# Side-chain changes in a minibinder against a C39 peptidase domain protein

The target is a cysteine peptidase family C39 domain-containing protein from Traorella.

Target sequence: MNCGIEVLKRLNELIDTDLTKVICRCEKKLGEKGLCMSDLFEELNLVLPCQAVSSLHLIKKTPYIAFIGFDHHGHYVLVEDVQKKVRVYDPAKGFLKMTKFHFYMIWSKKAIVFML

Starting binder sequence: MSLEERLERFIRKVEEYFEENSPDEEEIEEALFNDEDFREAALSYKQLRPKLFDEEDDEDELAELIRKIEELEKKLFKIIKKIFKKLKKKSA

All structures and outcomes described here are computed predictions, and none has been measured in an experiment.

## Leu7 to Ile and Tyr45 to His

The starting design serves as the reference. Its Leu7, in helix 1, grazes target Ile106, and its Tyr45, in helix 3, rests against target Met105. Applied to this binder, the two changes are predicted to be highly detrimental to binding.

The variant cannot be placed reliably on the target, and it is set aside. A smaller, more polar histidine may cover the methionine poorly, although isoleucine, which is less suited to helices than leucine, could share the blame.

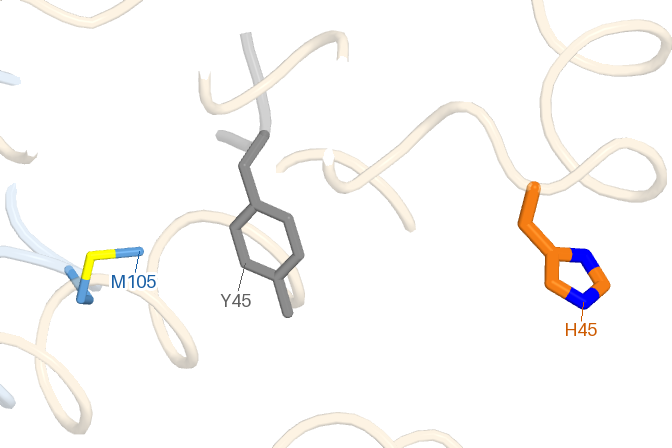
Tyr45 to His near target Met105, with the variant laid onto the reference pose, the old side chain in gray, the new one in orange and the target in blue. In every panel, a dashed line is a polar contact in that particular model; the description keeps to bonds found in a majority of the models.

## Phe10 to Val and Phe53 to Tyr

Binder Phe10, in helix 1, lightly touches target Phe101 and Met105, while binder Phe53, in helix 3, just reaches target His73. After these changes, the binder is expected to bind more loosely, so the reference stands.

The new Tyr53 lies against His73, and binder Leu7 and Ile11 gain packing around target Met105, but Val10 makes no lasting contact. One possible reading is that shrinking the phenylalanine removes support that the added contacts cannot replace.

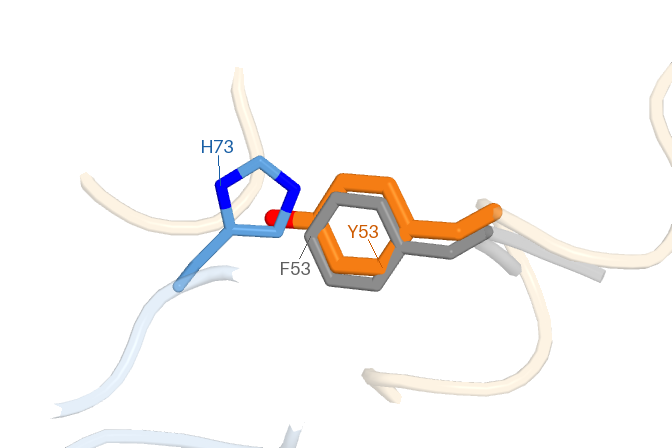
Phe53 to Tyr beside target His73, with the old binder laid onto the new pose.

## Glu29 to Gly and Phe33 to Ile

In binder helix 2, Glu29 lies against target Lys100, and Phe33 covers target Lys100, Phe101 and Tyr104. If these changes are introduced, the predicted verdict for binding is about the same, and the reference is kept.

Gly29 only grazes Lys100, while Ile33 meets target Leu56, His57 and Tyr104. Salt bridges appear from binder Glu25 to target Lys85 and from binder Glu30 to target Lys100, and these may offset the lost packing.

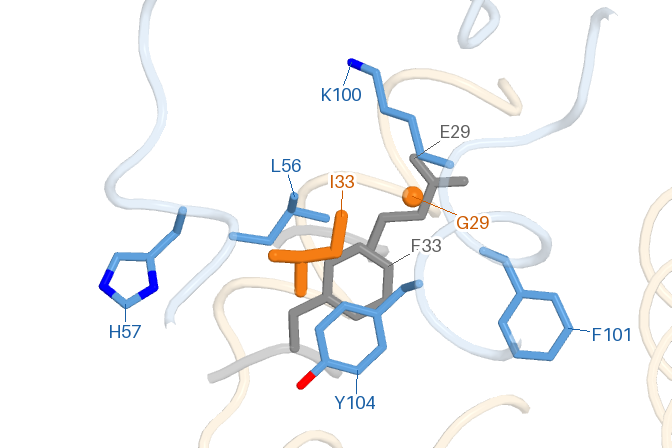
Phe33 to Ile and Glu29 to Gly, with target Leu56, His57, Lys100, Phe101 and Tyr104.

## Glu15 to Lys and Leu32 to Phe

Binder Glu15, in helix 1, hydrogen-bonds to target Thr99, and binder Leu32, in helix 2, touches target Phe101. Predicted affinity for this pair shows a steep decline from the reference.

No dependable bound arrangement emerges. Lysine cannot accept a hydrogen bond as glutamate does, and a rigid ring at position 32 may crowd Phe101. Either effect could be responsible.

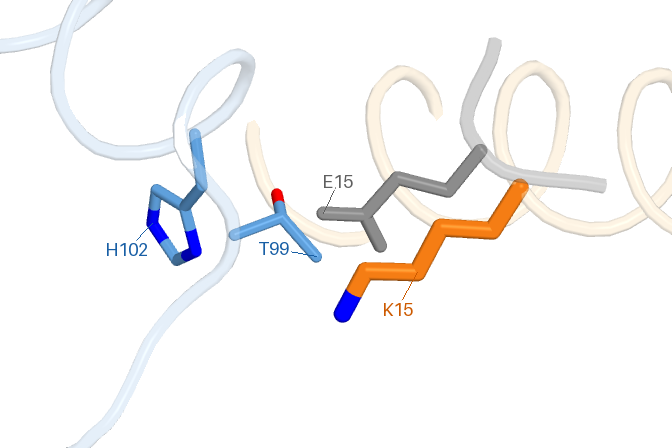
Glu15 to Lys, with target Thr99 and His102.

## Glu8 to Ala and Leu43 to Ala

Neither Glu8, in binder helix 1, nor Leu43, in helix 3, is in consistent contact with the target. If you change both to alanine, predicted binding stays roughly put, and so does the reference.

The alanines also stay out of the interface. Alanine fits helices well, and the trimmed side chains probably contribute little to the complex.

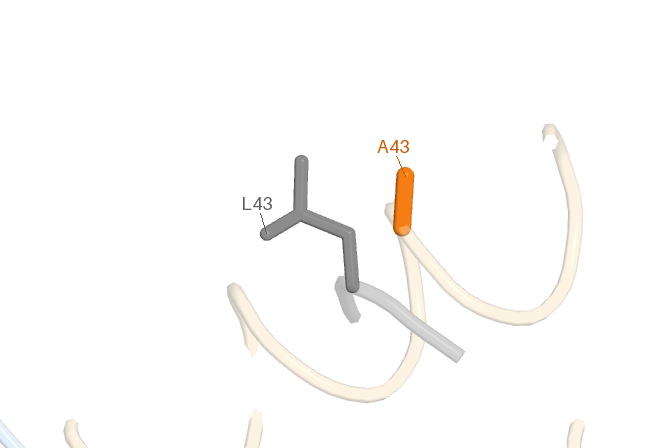
Leu43 to Ala, with no target residue close enough to be drawn.

## Phe33 to Tyr and Ile80 to Glu

Binder Phe33 spans target Lys100, Phe101 and Tyr104, and binder Ile80 reaches Phe101 from helix 4. Together, these changes are predicted to be severely detrimental to binding.

The modelled complex is too uncertain to read contacts from. Glutamate at position 80 would put a charge among nonpolar side chains, where giving up its surrounding water is costly. That is a plausible cause, though the added hydroxyl at position 33 is not tested separately.

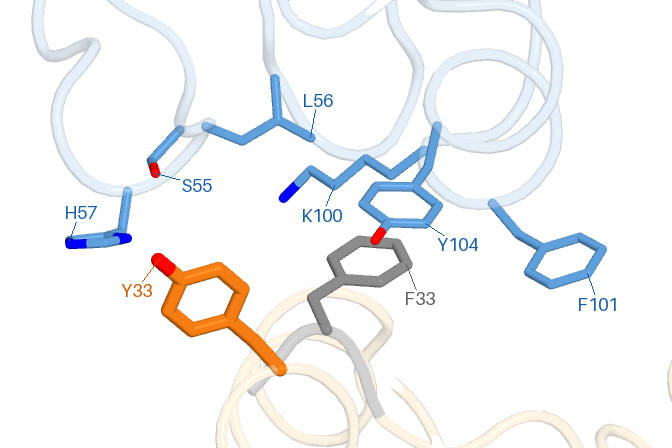
Phe33 to Tyr, with the variant laid onto the reference pose near target Leu56, His57, Lys100, Phe101 and Tyr104.

## Phe38 to Arg and Lys46 to Arg

In binder helix 3, Phe38 sits against target Phe101 and Tyr104. Binder Lys46 lies along target Tyr104 and Met105 and hydrogen-bonds to the target backbone at Tyr104 and Trp107. After both become arginine, the binder is expected to bind far more loosely.

Its position on the target becomes unclear. Arg38 would bring charge into an aromatic cluster, while Arg46 keeps its charge but has a broad, flat tip that may not fit the backbone site.

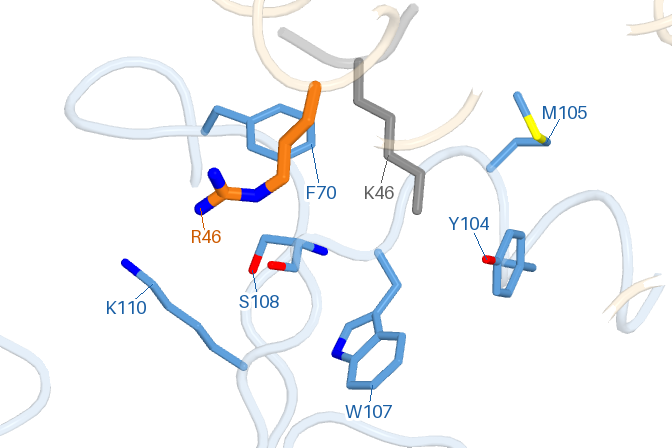
Lys46 to Arg, with the variant laid onto the reference pose near target Phe70, Tyr104, Met105 and Trp107.

## Val14 to Thr and Ala42 to Lys

Binder Val14, in helix 1, contacts target Phe101, and binder Ala42, in helix 3, brushes target Tyr104 and Met105. If these changes are introduced, the predicted verdict is a large impairment of binding.

There is no trustworthy complex to inspect. Threonine keeps valine's shape but offers the ring a hydroxyl in place of a methyl, and lysine may be too long and too polar for the space alanine occupies.

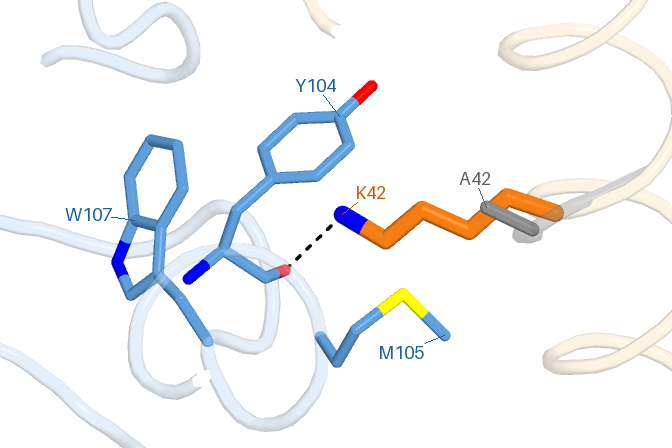
Ala42 to Lys, with target Tyr104, Met105 and Trp107.

## Val14 to Pro and Glu29 to Gly

Binder Val14 touches target Phe101, and binder Glu29 touches target Lys100. Computed affinity for this variant falls far below that of the reference.

The binder finds no well-defined placement. Proline is the stronger suspect, since it lacks the amide hydrogen that helix 1 needs for its backbone hydrogen bonds. Gly29 is tolerated alongside Ile33, although that does not prove it harmless here.

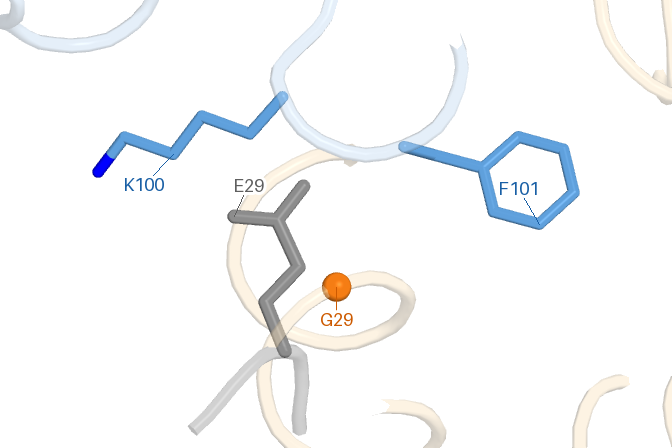
Glu29 to Gly, with target Lys100 and Phe101.

## Glu26 to Tyr and Glu29 to Ala

Both glutamates in binder helix 2 meet target Lys100, Glu26 faintly and Glu29 more fully. If you make these changes, predicted binding goes down sharply.

The bound geometry is unresolved. Since Glu29 can be lost in the variant with Ile33, the trouble may come from removing both negative charges near the lysine at once.

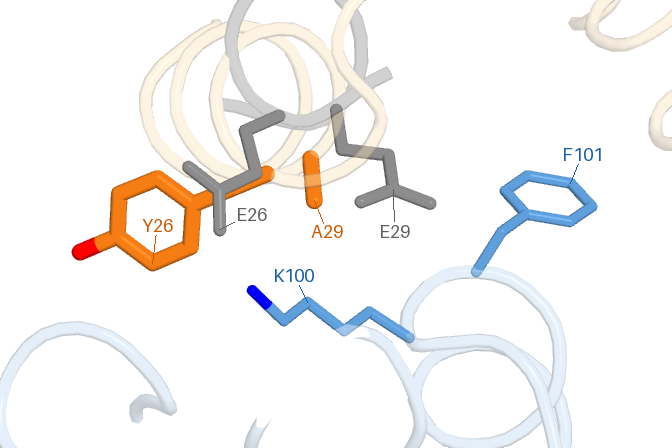
Glu29 to Ala and Glu26 to Tyr, with target Lys100 and Phe101.

## Glu25 to Asp and Pro50 to Leu

Binder Glu25, in helix 2, skims target Lys84, and binder Pro50, in helix 3, rests on target Phe70. Applied to this binder, the pair is predicted to be about neutral for binding, and it is not carried forward.

The shorter Asp25 holds no regular contact, while Leu50 reaches target Phe70 and His73. Both effects may be small, or they may cancel.

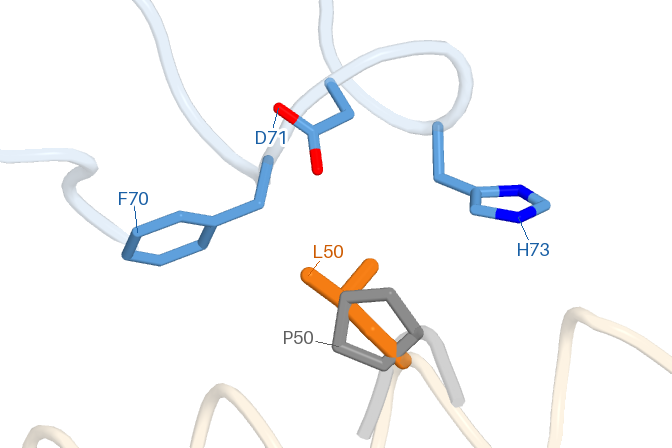
Pro50 to Leu, with target Phe70, Asp71 and His73.

## Arg39 to Lys and Tyr45 to Lys

In binder helix 3, Arg39 just reaches target Tyr104, and Tyr45 covers target Met105. After both become lysine, the binder is predicted to bind much more loosely.

No clear binding mode remains. The change at position 39 is conservative, so suspicion falls on the loss of tyrosine's broad face against the methionine. The His45 variant fits this reading, but neither variant isolates the position.

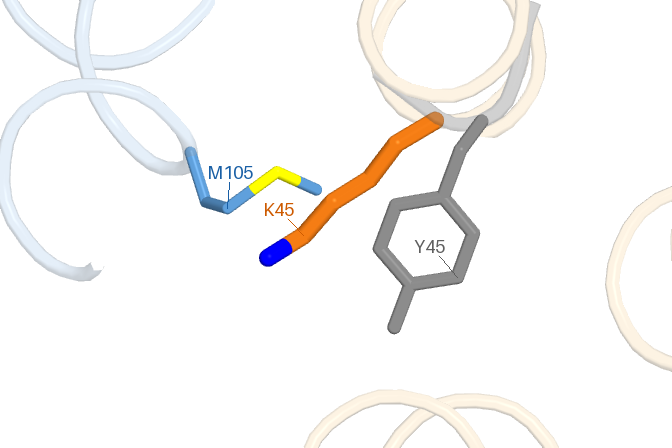
Tyr45 to Lys near target Met105, with the variant laid onto the reference pose.

## Glu8 to Asp and Phe38 to Trp

Binder Glu8 has no regular target partner, whereas binder Phe38 meets target Phe101 and Tyr104. If these changes are introduced, the computed verdict for binding is impairment.

Asp8 stays out of contact. Trp38 keeps both aromatic partners and adds target Met105, but binder Leu32 loses Phe101, and binder Phe33 loses target Lys100 and Phe101. The larger ring seems to gain its contact at its neighbours' expense, and aspartate may also weaken helix 1.

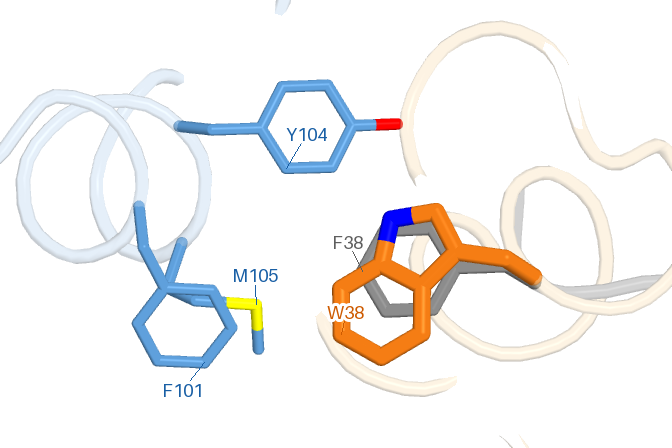
Phe38 to Trp, with target Phe101, Tyr104 and Met105.

## Leu7 to Trp and Glu26 to Tyr

Binder Leu7 has a glancing contact with target Ile106, as binder Glu26 does with target Lys100. Predicted affinity shows no real departure from the reference, which is retained.

Trp7 lies over target Met105 and Ile106, while Tyr26 has no settled partner. Binder Ile11 also reaches Met105, and binder Asp54 hydrogen-bonds to target His72. Position 7 appears to have room for bulk, but the extra contacts bring no evident net benefit.

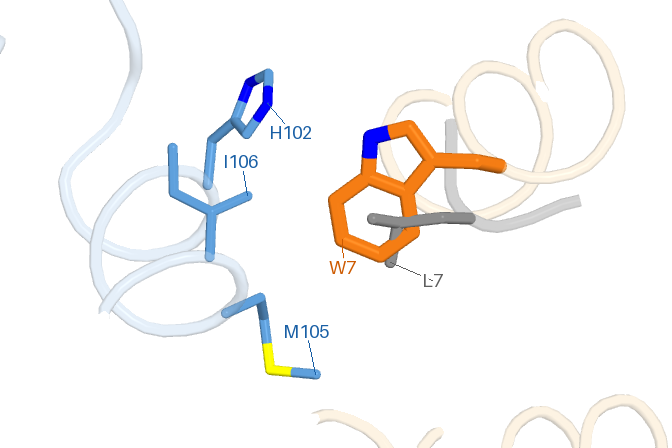
Leu7 to Trp, with target His102, Met105 and Ile106.

## Val14 to Leu and Phe38 to Arg

Binder Val14 and Phe38 both press on target Phe101, and Phe38 also meets target Tyr104. If you make these changes, modelled binding drops steeply.

The variant has no convincing fit to the target. Both variants with Arg38 fare this way, which suggests that the aromatic patch rejects a charged side chain, though the larger Leu14 could also crowd it.

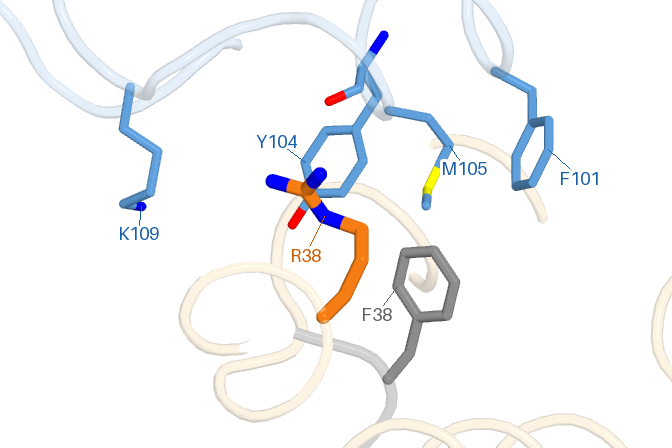
Phe38 to Arg, with the variant laid onto the reference pose near target Phe101, Tyr104, Met105 and Lys109.

## Pro23 to Leu and Arg49 to Met

Binder Pro23 lies in a loop and Arg49 in helix 3, and neither holds a consistent target contact. Applied together, the changes are predicted to be beneficial for binding. Both are carried forward in a new reference.

The new side chains make no lasting contact either. Elsewhere, binder Leu3, Leu7 and Ile11 gain packing against target His73, Ile106 and Met105, respectively. The effect therefore looks indirect, perhaps a shift in how helix 1 sits, and the contacts do not reveal which change causes it.

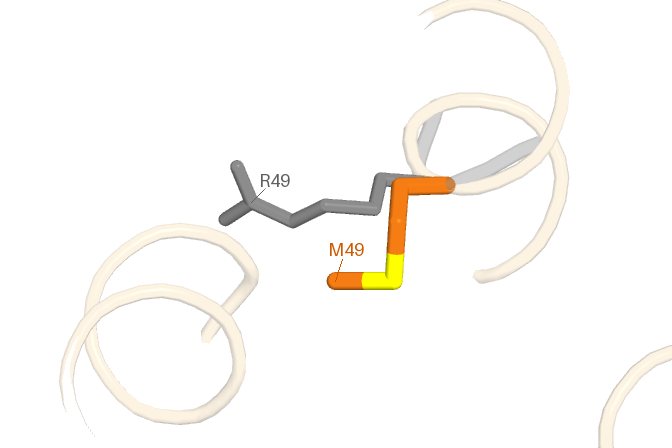
Arg49 to Met, with no target residue close enough to be drawn.

## Glu29 to Tyr and Lys46 to Ile

In the new reference, binder Glu29 touches target Lys100 and Phe101 and hydrogen-bonds to their backbone. Binder Lys46 touches target Phe70 and Met105 and bonds to the backbone of target Tyr104 and Trp107. After these changes, the binder is expected to bind far more loosely, so neither is kept.

Tyr29 still lies against Lys100 and Phe101, and Ile46 meets target Gly69, Phe70 and Met105, but the backbone hydrogen bonds are gone. Packing shifts elsewhere, and binder Glu25 loses a salt bridge to target Lys85. Nonpolar contact apparently cannot replace these polar anchors.

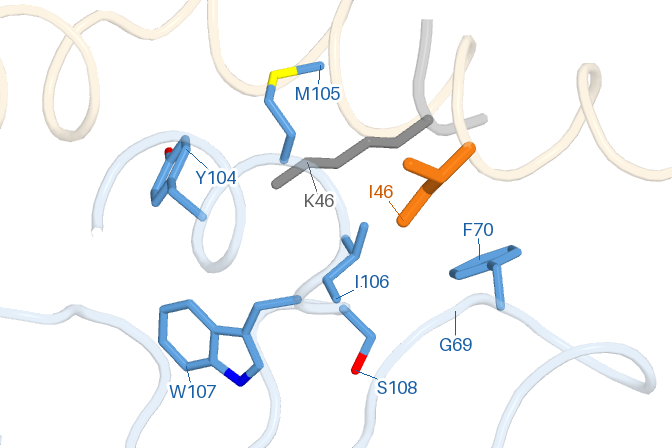
Lys46 to Ile, with target Gly69, Phe70 and Tyr104 through Ser108.

## Phe18 to Tyr and Leu32 to Lys

Binder Phe18, in helix 1, and Leu32, in helix 2, both border target Phe101. If these changes are introduced, the predicted verdict is severe impairment of binding, and the reference stands.

The complex can no longer be modelled with confidence. Both changes add polarity around a hydrophobic ring, with the lysine's charge probably the more costly.

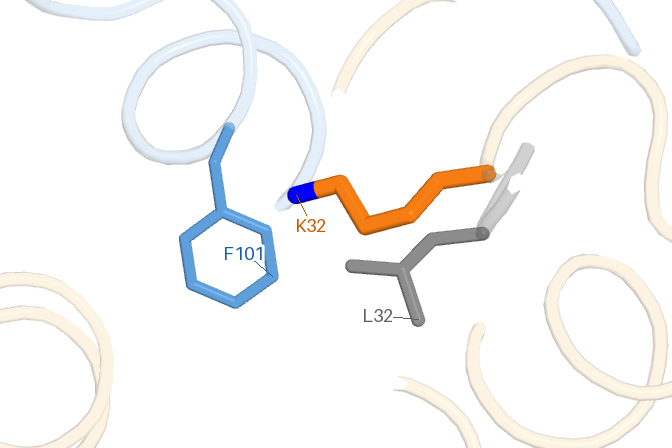
Leu32 to Lys, with target Phe101.

## Pro50 to Gly and Phe84 to Ile

Binder Pro50 rests on target Phe70, while binder Phe84, in helix 4, has no persistent target contact. Predicted affinity shows an improvement over the reference, and both changes are adopted.

Gly50 only brushes Phe70, and Ile84 stays off the interface. Binder Met49 now settles against Phe70 and binder Glu15 against target Thr99, while binder Leu3 leaves target His73. Removing proline may let helix 3 adjust so that Met49 reaches the ring. The neutral Leu50 variant lacks that methionine, which fits this idea, but Ile84 may also contribute.

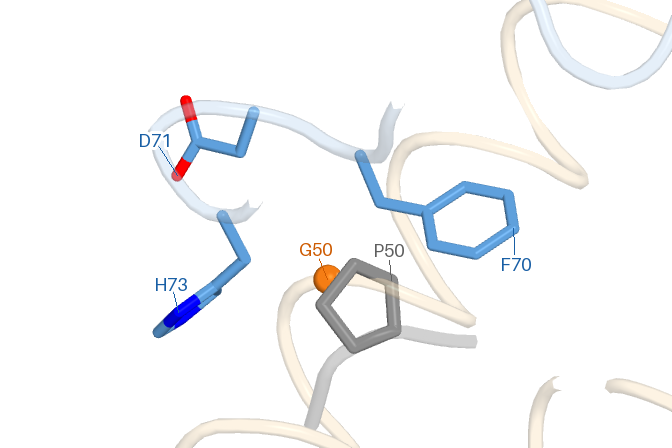
Pro50 to Gly, with target Phe70, Asp71 and His73.

## The resulting design

The best design overall carries Pro23 to Leu, Arg49 to Met, Pro50 to Gly and Phe84 to Ile. It is predicted to bind far better than the starting design, and its interface is modelled with confidence.

Final binder sequence: MSLEERLERFIRKVEEYFEENSLDEEEIEEALFNDEDFREAALSYKQLMGKLFDEEDDEDELAELIRKIEELEKKLFKIIKKIIKKLKKKSA

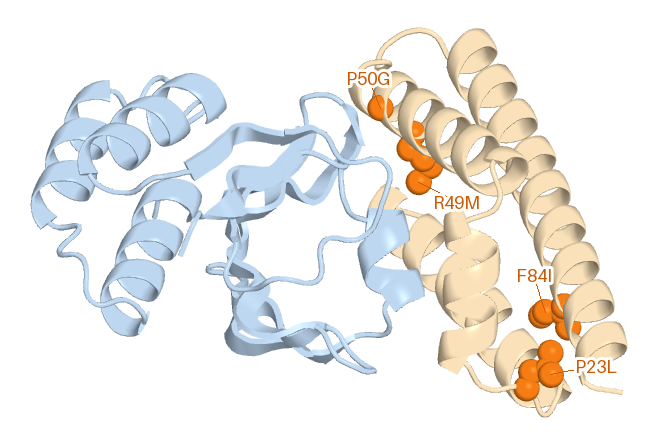
The whole final complex, with the target in pale blue, the binder in pale orange and the side chains that differ from the start as orange spheres.

## What this target wants from a binder

The predictions favor a nonpolar pocket around target Phe101, built from binder Ile11, Val14, Phe18, Leu32, Phe33, Phe38 and Ile80. This surface continues over target Tyr104 through binder Phe33 and Phe38, and over target Met105 through binder Ile11 and Tyr45.

Around the pocket, they favor well-placed polar groups. Binder Lys46 and Glu29 hydrogen-bond to the target backbone, and binder Glu15 to target Thr99. Binder Glu25 and Glu26 pair with target Lys85 and Lys100, so an acidic helix 2 appears to suit this site.

The predicted gains come from outside the pocket, with binder Met49 and Gly50 beside target Phe70, and binder Leu23 and Ile84 making no regular target contact. Because changes come in pairs, advice on any single position remains an inference. With that limit, the predictions argue against charge at binder positions 32, 38, 42, 45 and 80, proline at 14, extra bulk at 38, replacing Lys46, and removing Glu26 and Glu29 together.